The starting design is a nanobody, a single antibody domain, directed at UPF0235 protein A3K64_00845. The target sequence may represent one domain of that protein.

Target sequence: MKINVIVIPNAKDSEVIKIDETNYKVRVDAPALDGKANKRLIEILSEYFKVQKSLISIIKGLKGKNKIIEIDM

Starting nanobody: QVQLQESGGGLVQAGGSLRLSCAASGNISSIYEVGWYRQAPGKERELVASILGKSIKNYADSVKGRFTISRDNAKNTVYLQMNSLKPEDTAVYYCAARRSTGVPGFGTKPSDWDYWGQGTQVTVSS

The two are predicted to dock like this:
């Protein structure tokens, strides 16, 4: 399954906003520093989808706010 | 079993604030999501806010920016901080919880929730 995620870093709280079945906005409670927000995003999606982190990958937009995420479920 | 006990309701003037508490007891390790529903007279229960897992939050559009859900893991308690209250917020507020055996993501309807509190009245006068 592939989803589009708009990431908002440096948030006070983690929040997942489902726009539709393939489009999400995720507020990430981690800095916009490369790697930190991405790692936290994977943790949030793992918890939200009940899927192990190893089955979640950022396949496009690794350095940007607009990401394509693959979830192997 | 899980028991949920709400507190913190009452009467408040419009523009005022209240903090609701939901204390959980029993087999709480199975809980995946804790949320607040409200029911005004003559209306169906509606989701207000929820917290999923450790930190993932969800808010109804009508309360975004005014209400904040949080948890205190040491006390097994979930809070709903309600600011800038309006008469339209008048309702019985119910704490609800659902187990990790449900569908992924947020609970979307009352039947998704396994446990319910008795409710606490919030009345906002103009």
């Amino acid at each position: 399954m592939k989803i589009n995620v708009i990431v908002i870093p440096n948030a006070k709280d983690s929040e997942v906003i489902k726009i539709d079945e393939t489009n999400y906005k995720v507020r990430v409670d981690a800095p916009a520093l490369d790697g930190k927000a991405n790692k936290r995003l994977i943790e949030i999606l793992s918890e939200y989808f009940k899927v192990q982190k190893s089955l979640i990958s950022i396949i496009k937009g690794l350095k940007g706010k607009n990401k394509i995420i693959e979830i192997d479920m | 079993q899980v028991q949920l006990q709400e507190s913190g309701g009452g009467l408040v003037q419009a523009g005022g604030s209240l903090r609701l508490s939901c204390a959980a007891s029993g087999n709480i390790s199975s809980i995946y999501e804790v949320g607040w529903y409200r029911q005004a007279p003559g209306k169906e229960r509606e989701l207000v806010a929820s917290i999923l897992g450790k930190s993932i939050k969800n808010y109804a559009d009508s309360v975004k920016g005014r209400f904040t859900i949080s948890r205190d893991n040491a006390k097994n308690t979930v809070y709903l901080q309600m600011n800038s209250l309006k008469p339209e917020d008048t309702a019985v507020y119910y704490c609800a919880a659902r187990r990790s055996t449900g569908v992924p993501g947020f609970g979307t309807k009352p039947s998704d929730w396994d446990y319910w509190g008795q409710g606490t009245q919030v009345t906002v006068s103009s």

Residues are numbered sequentially along each chain, not by an antibody numbering scheme. Every structure and binding effect here is a model prediction, and experiments might show something different.

The nanobody sits against a target helix bearing Arg40, Ile44, Glu47, Tyr48 and Phe49. In its CDR2 loop, Ile56 rests among target Val16, Ile44, Glu47 and Tyr48, while Lys54 and Ser55 hydrogen-bond to Glu47 and Arg40, respectively. Nanobody Lys57 forms a salt bridge with target Asp13 and a backbone hydrogen bond with Ser14. Tyr32 of CDR1 and the CDR3 loop gather around the end of the helix and target Lys50.

Each candidate makes one or more swaps in the nanobody and is compared with the working design, the best so far.

## Candidate 1: F106L

Phe106, in CDR3, lies against target Tyr48. With leucine there, computed binding goes down, and the model cannot place the nanobody with confidence. Leucine is still hydrophobic, but probably cannot replace the broad face that one aromatic ring offers another.

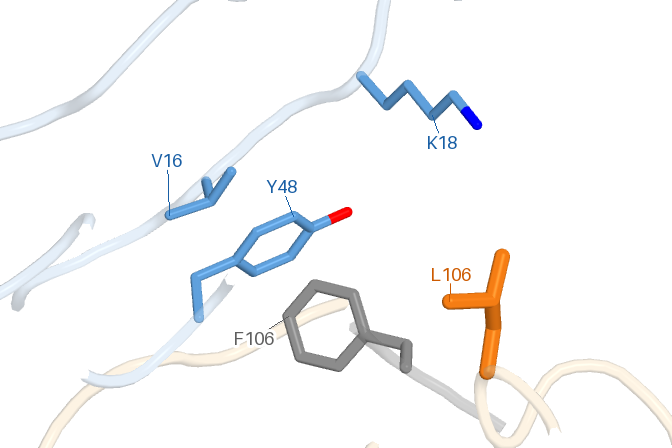
F106L is overlaid on the earlier pose near target Val16, Lys18 and Tyr48, with the old side chain gray, the new one orange and target residues blue. Here and below, any dashes link polar atoms that lie close in one sampled model; the text counts only contacts that most of the models share.

## Candidate 2: L52A

Leu52 of CDR2 only grazes target Glu47 and Tyr48. Trimming it to alanine sends computed binding down and leaves the pose uncertain. Despite its light contact, leucine may fill space that supports the loop against the helix.

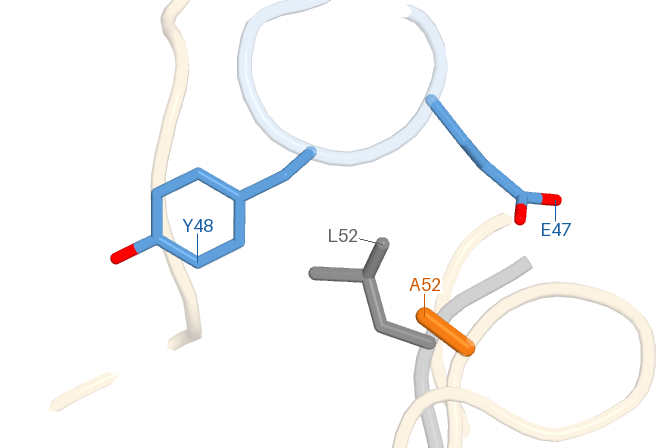
L52A is superimposed on the earlier pose beside target Glu47 and Tyr48.

## Candidate 3: P104D

This swap replaces a CDR3 proline that rests on target Phe49 and Lys50. Computed binding goes down, with no reliable pose. Aspartate removes a ring that restrains the backbone and brings charge to a largely nonpolar contact, and either could be costly.

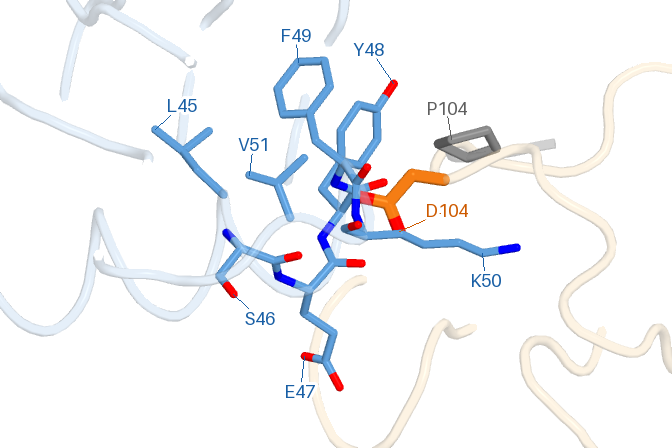
P104D is overlaid on the earlier pose near target Tyr48, Phe49 and Lys50.

## Candidate 4: G107S

Gly107, in CDR3, has no lasting contact with the target. Serine takes computed binding up, and this becomes the working design.

Ser107 makes no steady contact either, but the interface shifts. Leu52 settles against target Tyr48, and Ser55 gains backbone hydrogen bonds with target Ser14 and Glu47. Meanwhile, the hydrogen bonds from Tyr32 to the Glu47 backbone and from Gly105 to Tyr48 disappear. Serine is less flexible than glycine, so it may act indirectly by narrowing the loop's range of shapes.

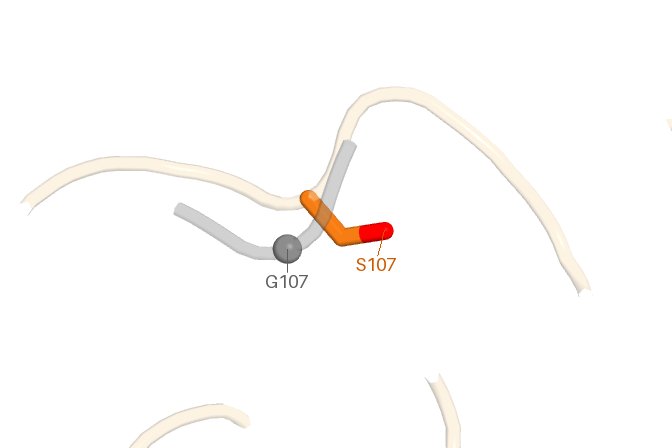
G107S is shown with no target residue close enough to draw.

## Candidate 5: Y32F

Tyr32 hydrogen-bonds to the backbone of target Tyr48 and leans on Lys50. Removing its hydroxyl brings computed binding down.

Phe32 keeps the Lys50 contact but loses the bond. Elsewhere, Leu52 and Pro104 slip off target Tyr48, and Ser100 off Lys50. A new salt bridge from nanobody Lys64 to target Glu15 and the restored Gly105 bond do not compensate. The hydroxyl likely helps hold the surrounding contacts in register.

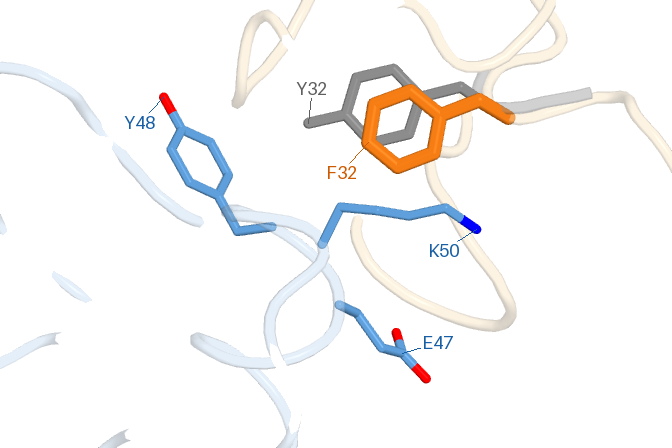
Y32F appears beside target Glu47, Tyr48 and Lys50.

## Candidate 6: I56Y

In the working design, Ile56 nestles among target Glu15, Val16, Ile44, Glu47 and Tyr48. Computed binding goes down sharply with tyrosine, and no dependable pose emerges. This hollow between strand and helix is probably too tight for a long ring with a polar tip.

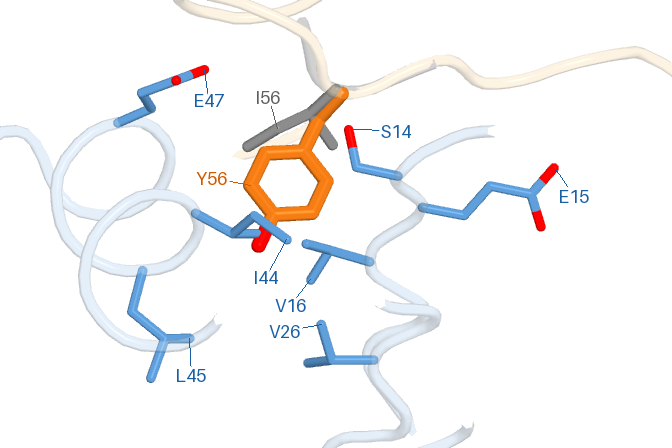
I56Y is laid over the earlier pose among target Glu15, Val16, Ile44 and Glu47.

## Candidate 7: G105A

Gly105 of CDR3 just brushes target Tyr48. Adding a methyl group drives computed binding far down and leaves the placement in doubt. There may be no room for a side chain, or the loop may need backbone angles that only glycine adopts easily.

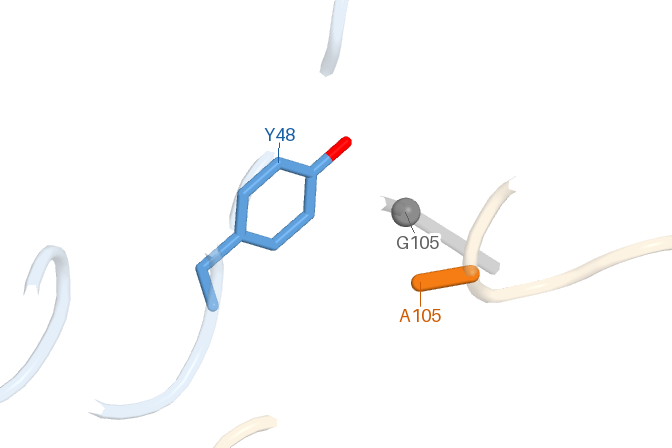
G105A is superimposed on the earlier pose next to target Tyr48.

## Candidate 8: G53S

Gly53, in CDR2, makes only faint contact with target Glu47. With serine, computed binding goes down steeply and the model finds no convincing pose. A side chain here could distort the turn that presents nanobody residues 54 to 57 to the target.

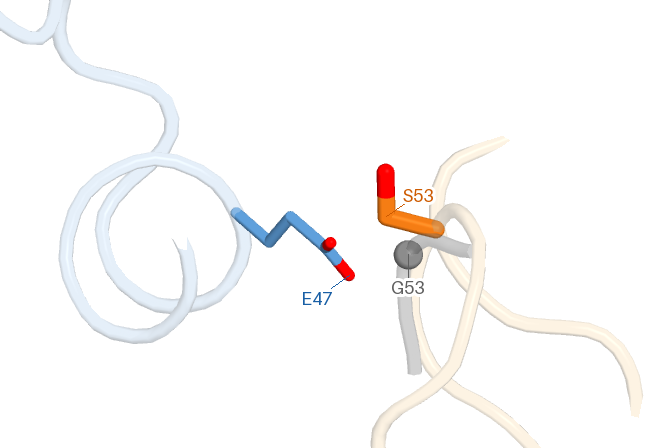
G53S is shown near target Glu47.

## Candidate 9: P104A

Pro104 now lies against target Tyr48 and Phe49. Alanine takes computed binding down. It still reaches Phe49 but loses Tyr48. Since an uncharged replacement also falls short, proline's shape and stiffness probably matter, beyond any penalty for aspartate's charge.

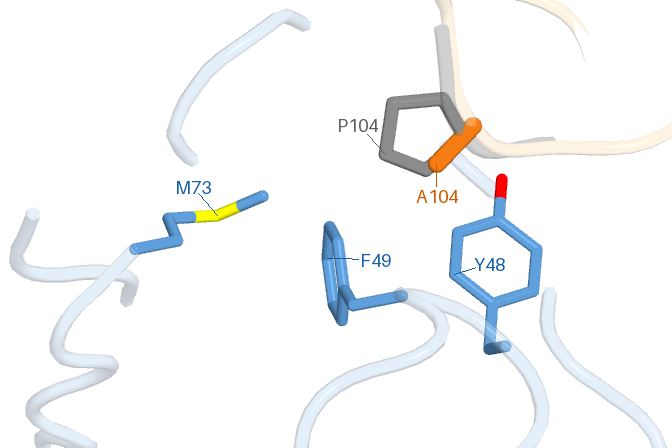
P104A appears with target Tyr48, Phe49 and Met73.

## Candidate 10: S100D

Ser100, in CDR3, rests against target Lys50. When it becomes aspartate, computed binding goes down.

Asp100 keeps the contact and adds a salt bridge to Lys50, while nanobody Lys64 pairs with target Glu15. The contacts alone do not explain the decline. One possibility is that exposed charge pairs fail to repay the cost of displacing their surrounding water.

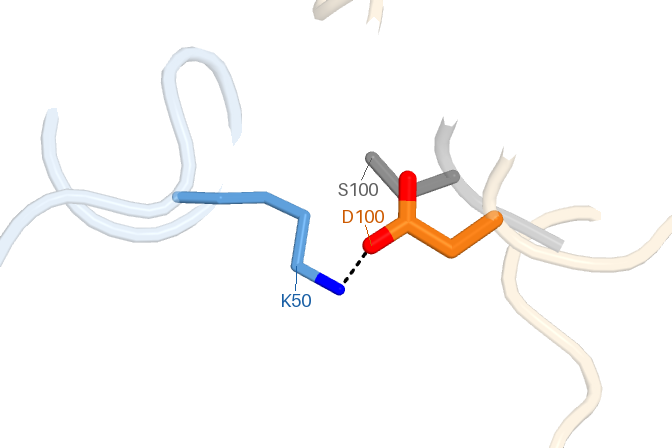
S100D is shown beside target Lys50.

## Candidate 11: E33Q+S100W

Glu33 of CDR1 has no steady target contact, and Ser100 touches target Lys50. Together, these swaps send computed binding up by a large margin, and both enter the working design.

Gln33 also makes no steady contact, while Trp100 lies against Lys50. An indole ring can cover lysine's hydrocarbon stem and attract its positive tip. Removing Glu33's charge could also help near an acidic target surface, and this candidate alone cannot divide the credit.

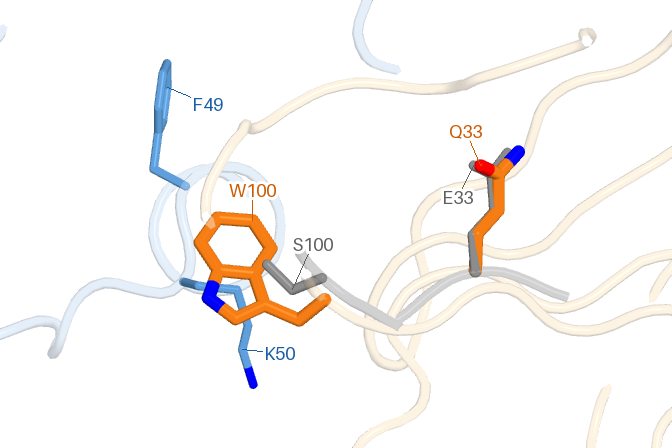
E33Q+S100W is shown with target Phe49 and Lys50.

## Candidate 12: I56P+G105S

Ile56 fills the hollow between target Val16 and the helix, and Gly105 skims Tyr48. Computed binding goes far down for the pair, and the pose is unresolved. Proline could bend CDR2, while serine adds bulk where alanine was already poorly tolerated. Either might be responsible.

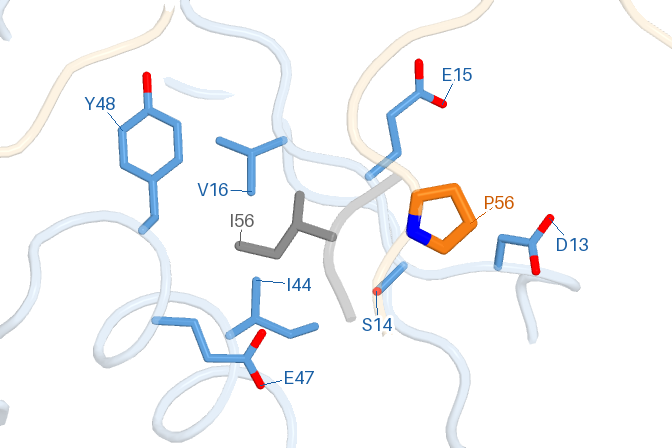
I56P is overlaid on the earlier pose near target Val16, Ile44, Glu47 and Tyr48.

## Candidate 13: S55M

Ser55 hydrogen-bonds to target Arg40 and Glu47, and through its backbone to Ser14 and Glu47. Methionine moves computed binding down.

Met55 leans on target Ile44, and neighboring Lys54 gains contact with Glu47, but the serine's hydrogen bonds are gone. Extra nonpolar contact seems a poor trade for that network.

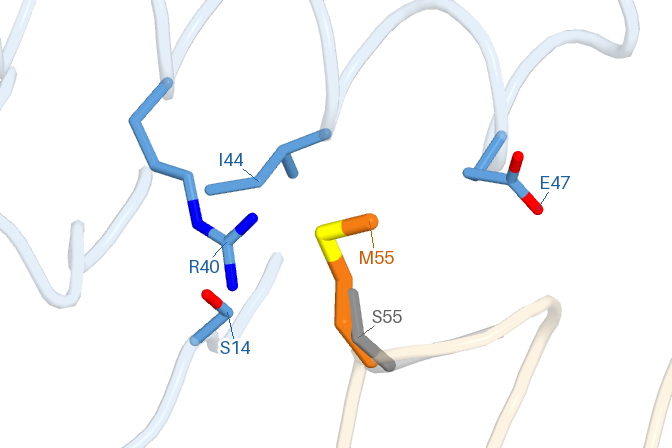
S55M appears among target Ser14, Arg40, Ile44 and Glu47.

## Candidate 14: Y59H

Tyr59, at the end of CDR2, lightly touches target Asp13. Up goes computed binding with histidine, and the swap joins the working design. His59 has no steady target contact, so the contacts leave this gain unexplained.

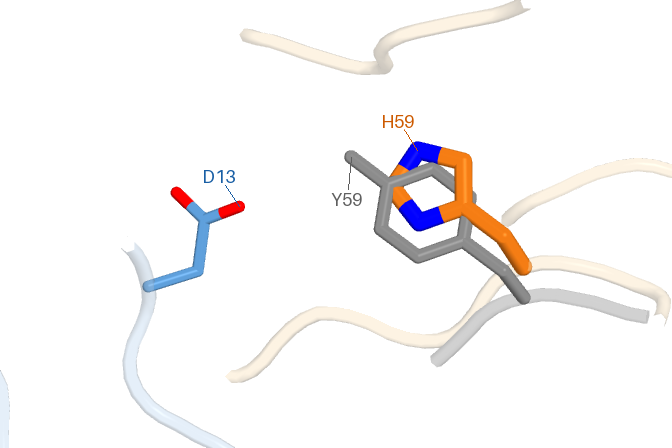
Y59H is shown near target Asp13.

## Candidate 15: L52Y+F106L

Leu52 sits against target Tyr48, while Phe106 now only grazes Val16. Changing both pushes computed binding down substantially.

Tyr52 still meets Tyr48, and Leu106 has no lasting contact. The larger residue at 52 may crowd the interface, but F106L was unfavorable alone in the starting design, so the loss cannot be assigned to tyrosine.

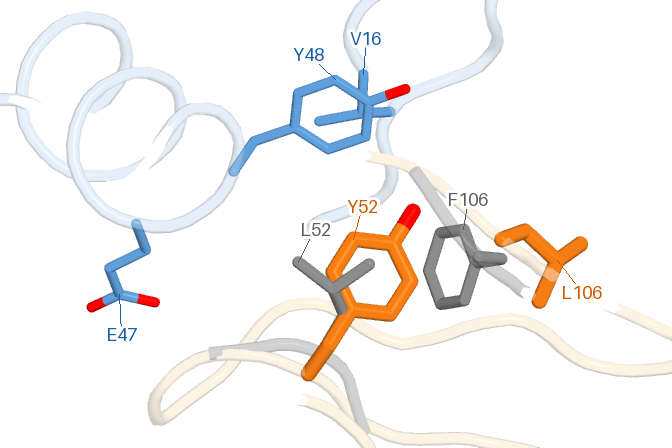
L52Y+F106L appears with target Val16, Glu47 and Tyr48.

## Candidate 16: W100S

Trp100 lies against target Lys50, and this swap restores serine while keeping Gln33. Computed binding goes down markedly.

Ser100 makes a backbone hydrogen bond to Lys50 and Gly105 regains its bond to target Tyr48, but Pro104 loses contact with Tyr48. This reversal isolates tryptophan as a major contributor, probably through its broad surface. Whether Gln33 adds anything remains unknown.

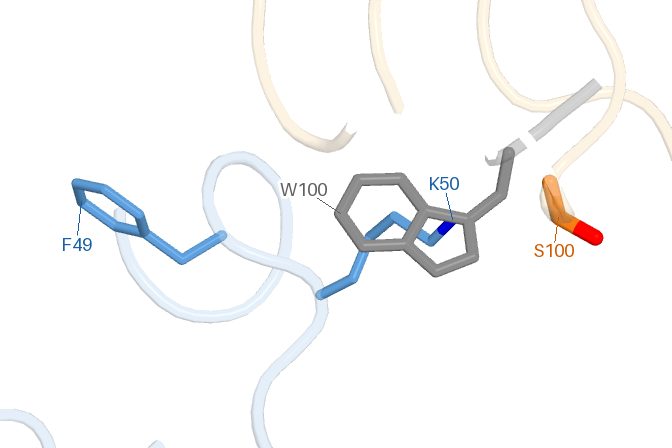
W100S is shown beside target Phe49 and Lys50.

## Candidate 17: S55K

Lysine replaces the serine that bonds to target Ser14, Arg40 and Glu47. The result is a large step down in computed binding, without a trustworthy pose. Although lysine could in principle pair with Glu47, it is probably too long for this spot and may be repelled by Arg40.

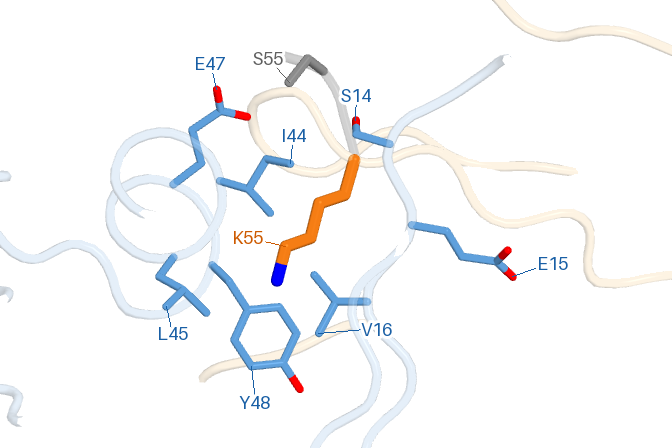
S55K is laid over the earlier pose near target Ser14, Ile44 and Glu47.

## Candidate 18: S55E+G105F

Ser55 holds the same polar network, and Gly105 sits at the edge of target Tyr48. With both replaced, computed binding goes far down and the nanobody has no settled placement. Glutamate may repel target Glu47, and phenylalanine may crowd CDR3. Their effects cannot be separated, though both positions have resisted larger side chains before.

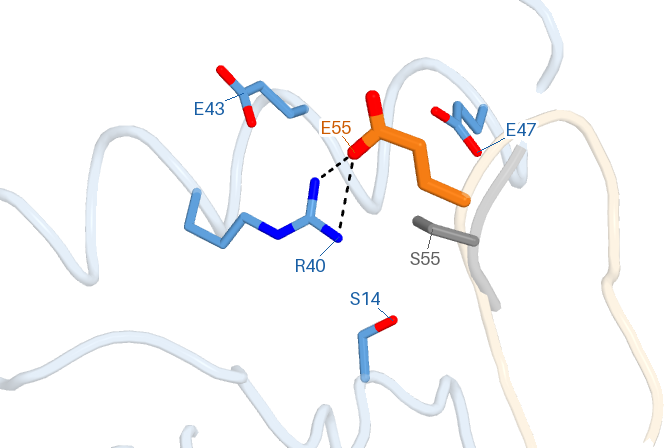
S55E appears among target Ser14, Arg40, Glu43 and Glu47.

## Candidate 19: I56V

Ile56 contacts target Glu15, Val16, Ile44, Glu47 and Tyr48. Shortening it by one carbon brings computed binding down.

Val56 keeps those partners except Tyr48. Nanobody Phe106 picks up contact with Tyr48, while Tyr32 loses its contact with target Lys50. Valine apparently underfills the hollow that tyrosine seemed to overfill.

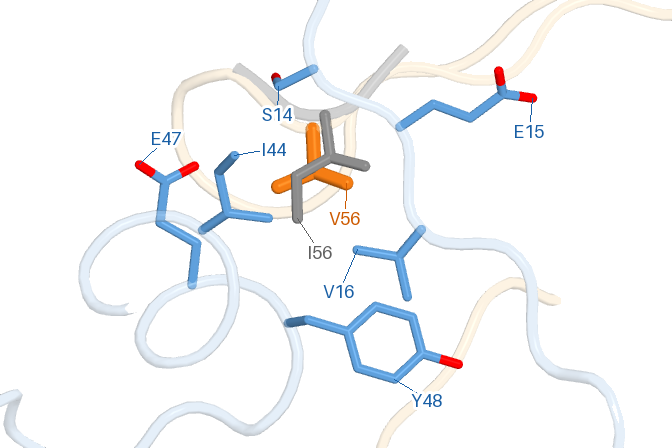
I56V is shown among target Glu15, Val16, Ile44, Glu47 and Tyr48.

## What the target wants

The best design overall is candidate 14, carrying E33Q+Y59H+S100W+G107S. Its computed binding is far above that of the start, and its interface is predicted with confidence.

Final nanobody: QVQLQESGGGLVQAGGSLRLSCAASGNISSIYQVGWYRQAPGKERELVASILGKSIKNHADSVKGRFTISRDNAKNTVYLQMNSLKPEDTAVYYCAARRWTGVPGFSTKPSDWDYWGQGTQVTVSS

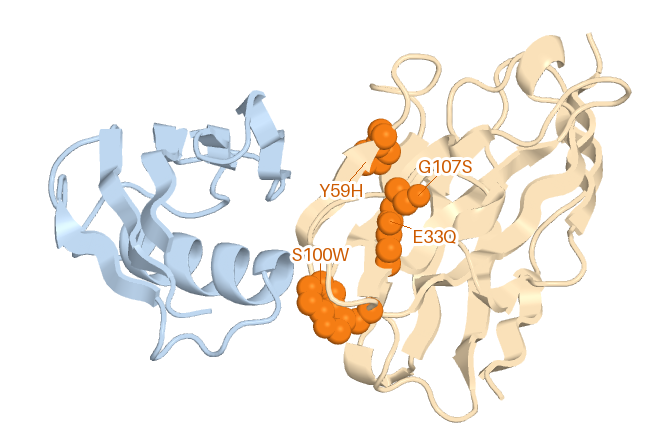
The whole final complex shows the target in pale blue and the nanobody in pale orange, with side chains that differ from the start as orange spheres.

The predictions favor a closely fitted CDR2. Nanobody Ile56 supplies a branched hydrophobic side chain of suitable size between target Val16 and the helix, and Leu52 covers target Tyr48. Position 55 favors a small polar serine that bonds to target Arg40 and Glu47. The Lys54 backbone bond to Glu47 and the Lys57 salt bridge to Asp13 persist, though neither residue was varied.

At the end of the helix, the predictions favor rings: Trp100 against target Lys50, Pro104 against Tyr48 and Phe49, and Tyr32 with its hydroxyl bonded to the Tyr48 backbone. Phe106 is also preferred over leucine. Ser107 and His59 raise computed binding without steady contact, while Gln33 has no established benefit of its own.

The changes to avoid, by these predictions, are adding side chains at Gly53 or Gly105, lengthening Ser55, resizing Ile56, trimming Leu52 or Pro104, and placing aspartate at 100 or 104. Even beside a charged residue such as target Lys50, broad aromatic cover is favored over an added salt bridge.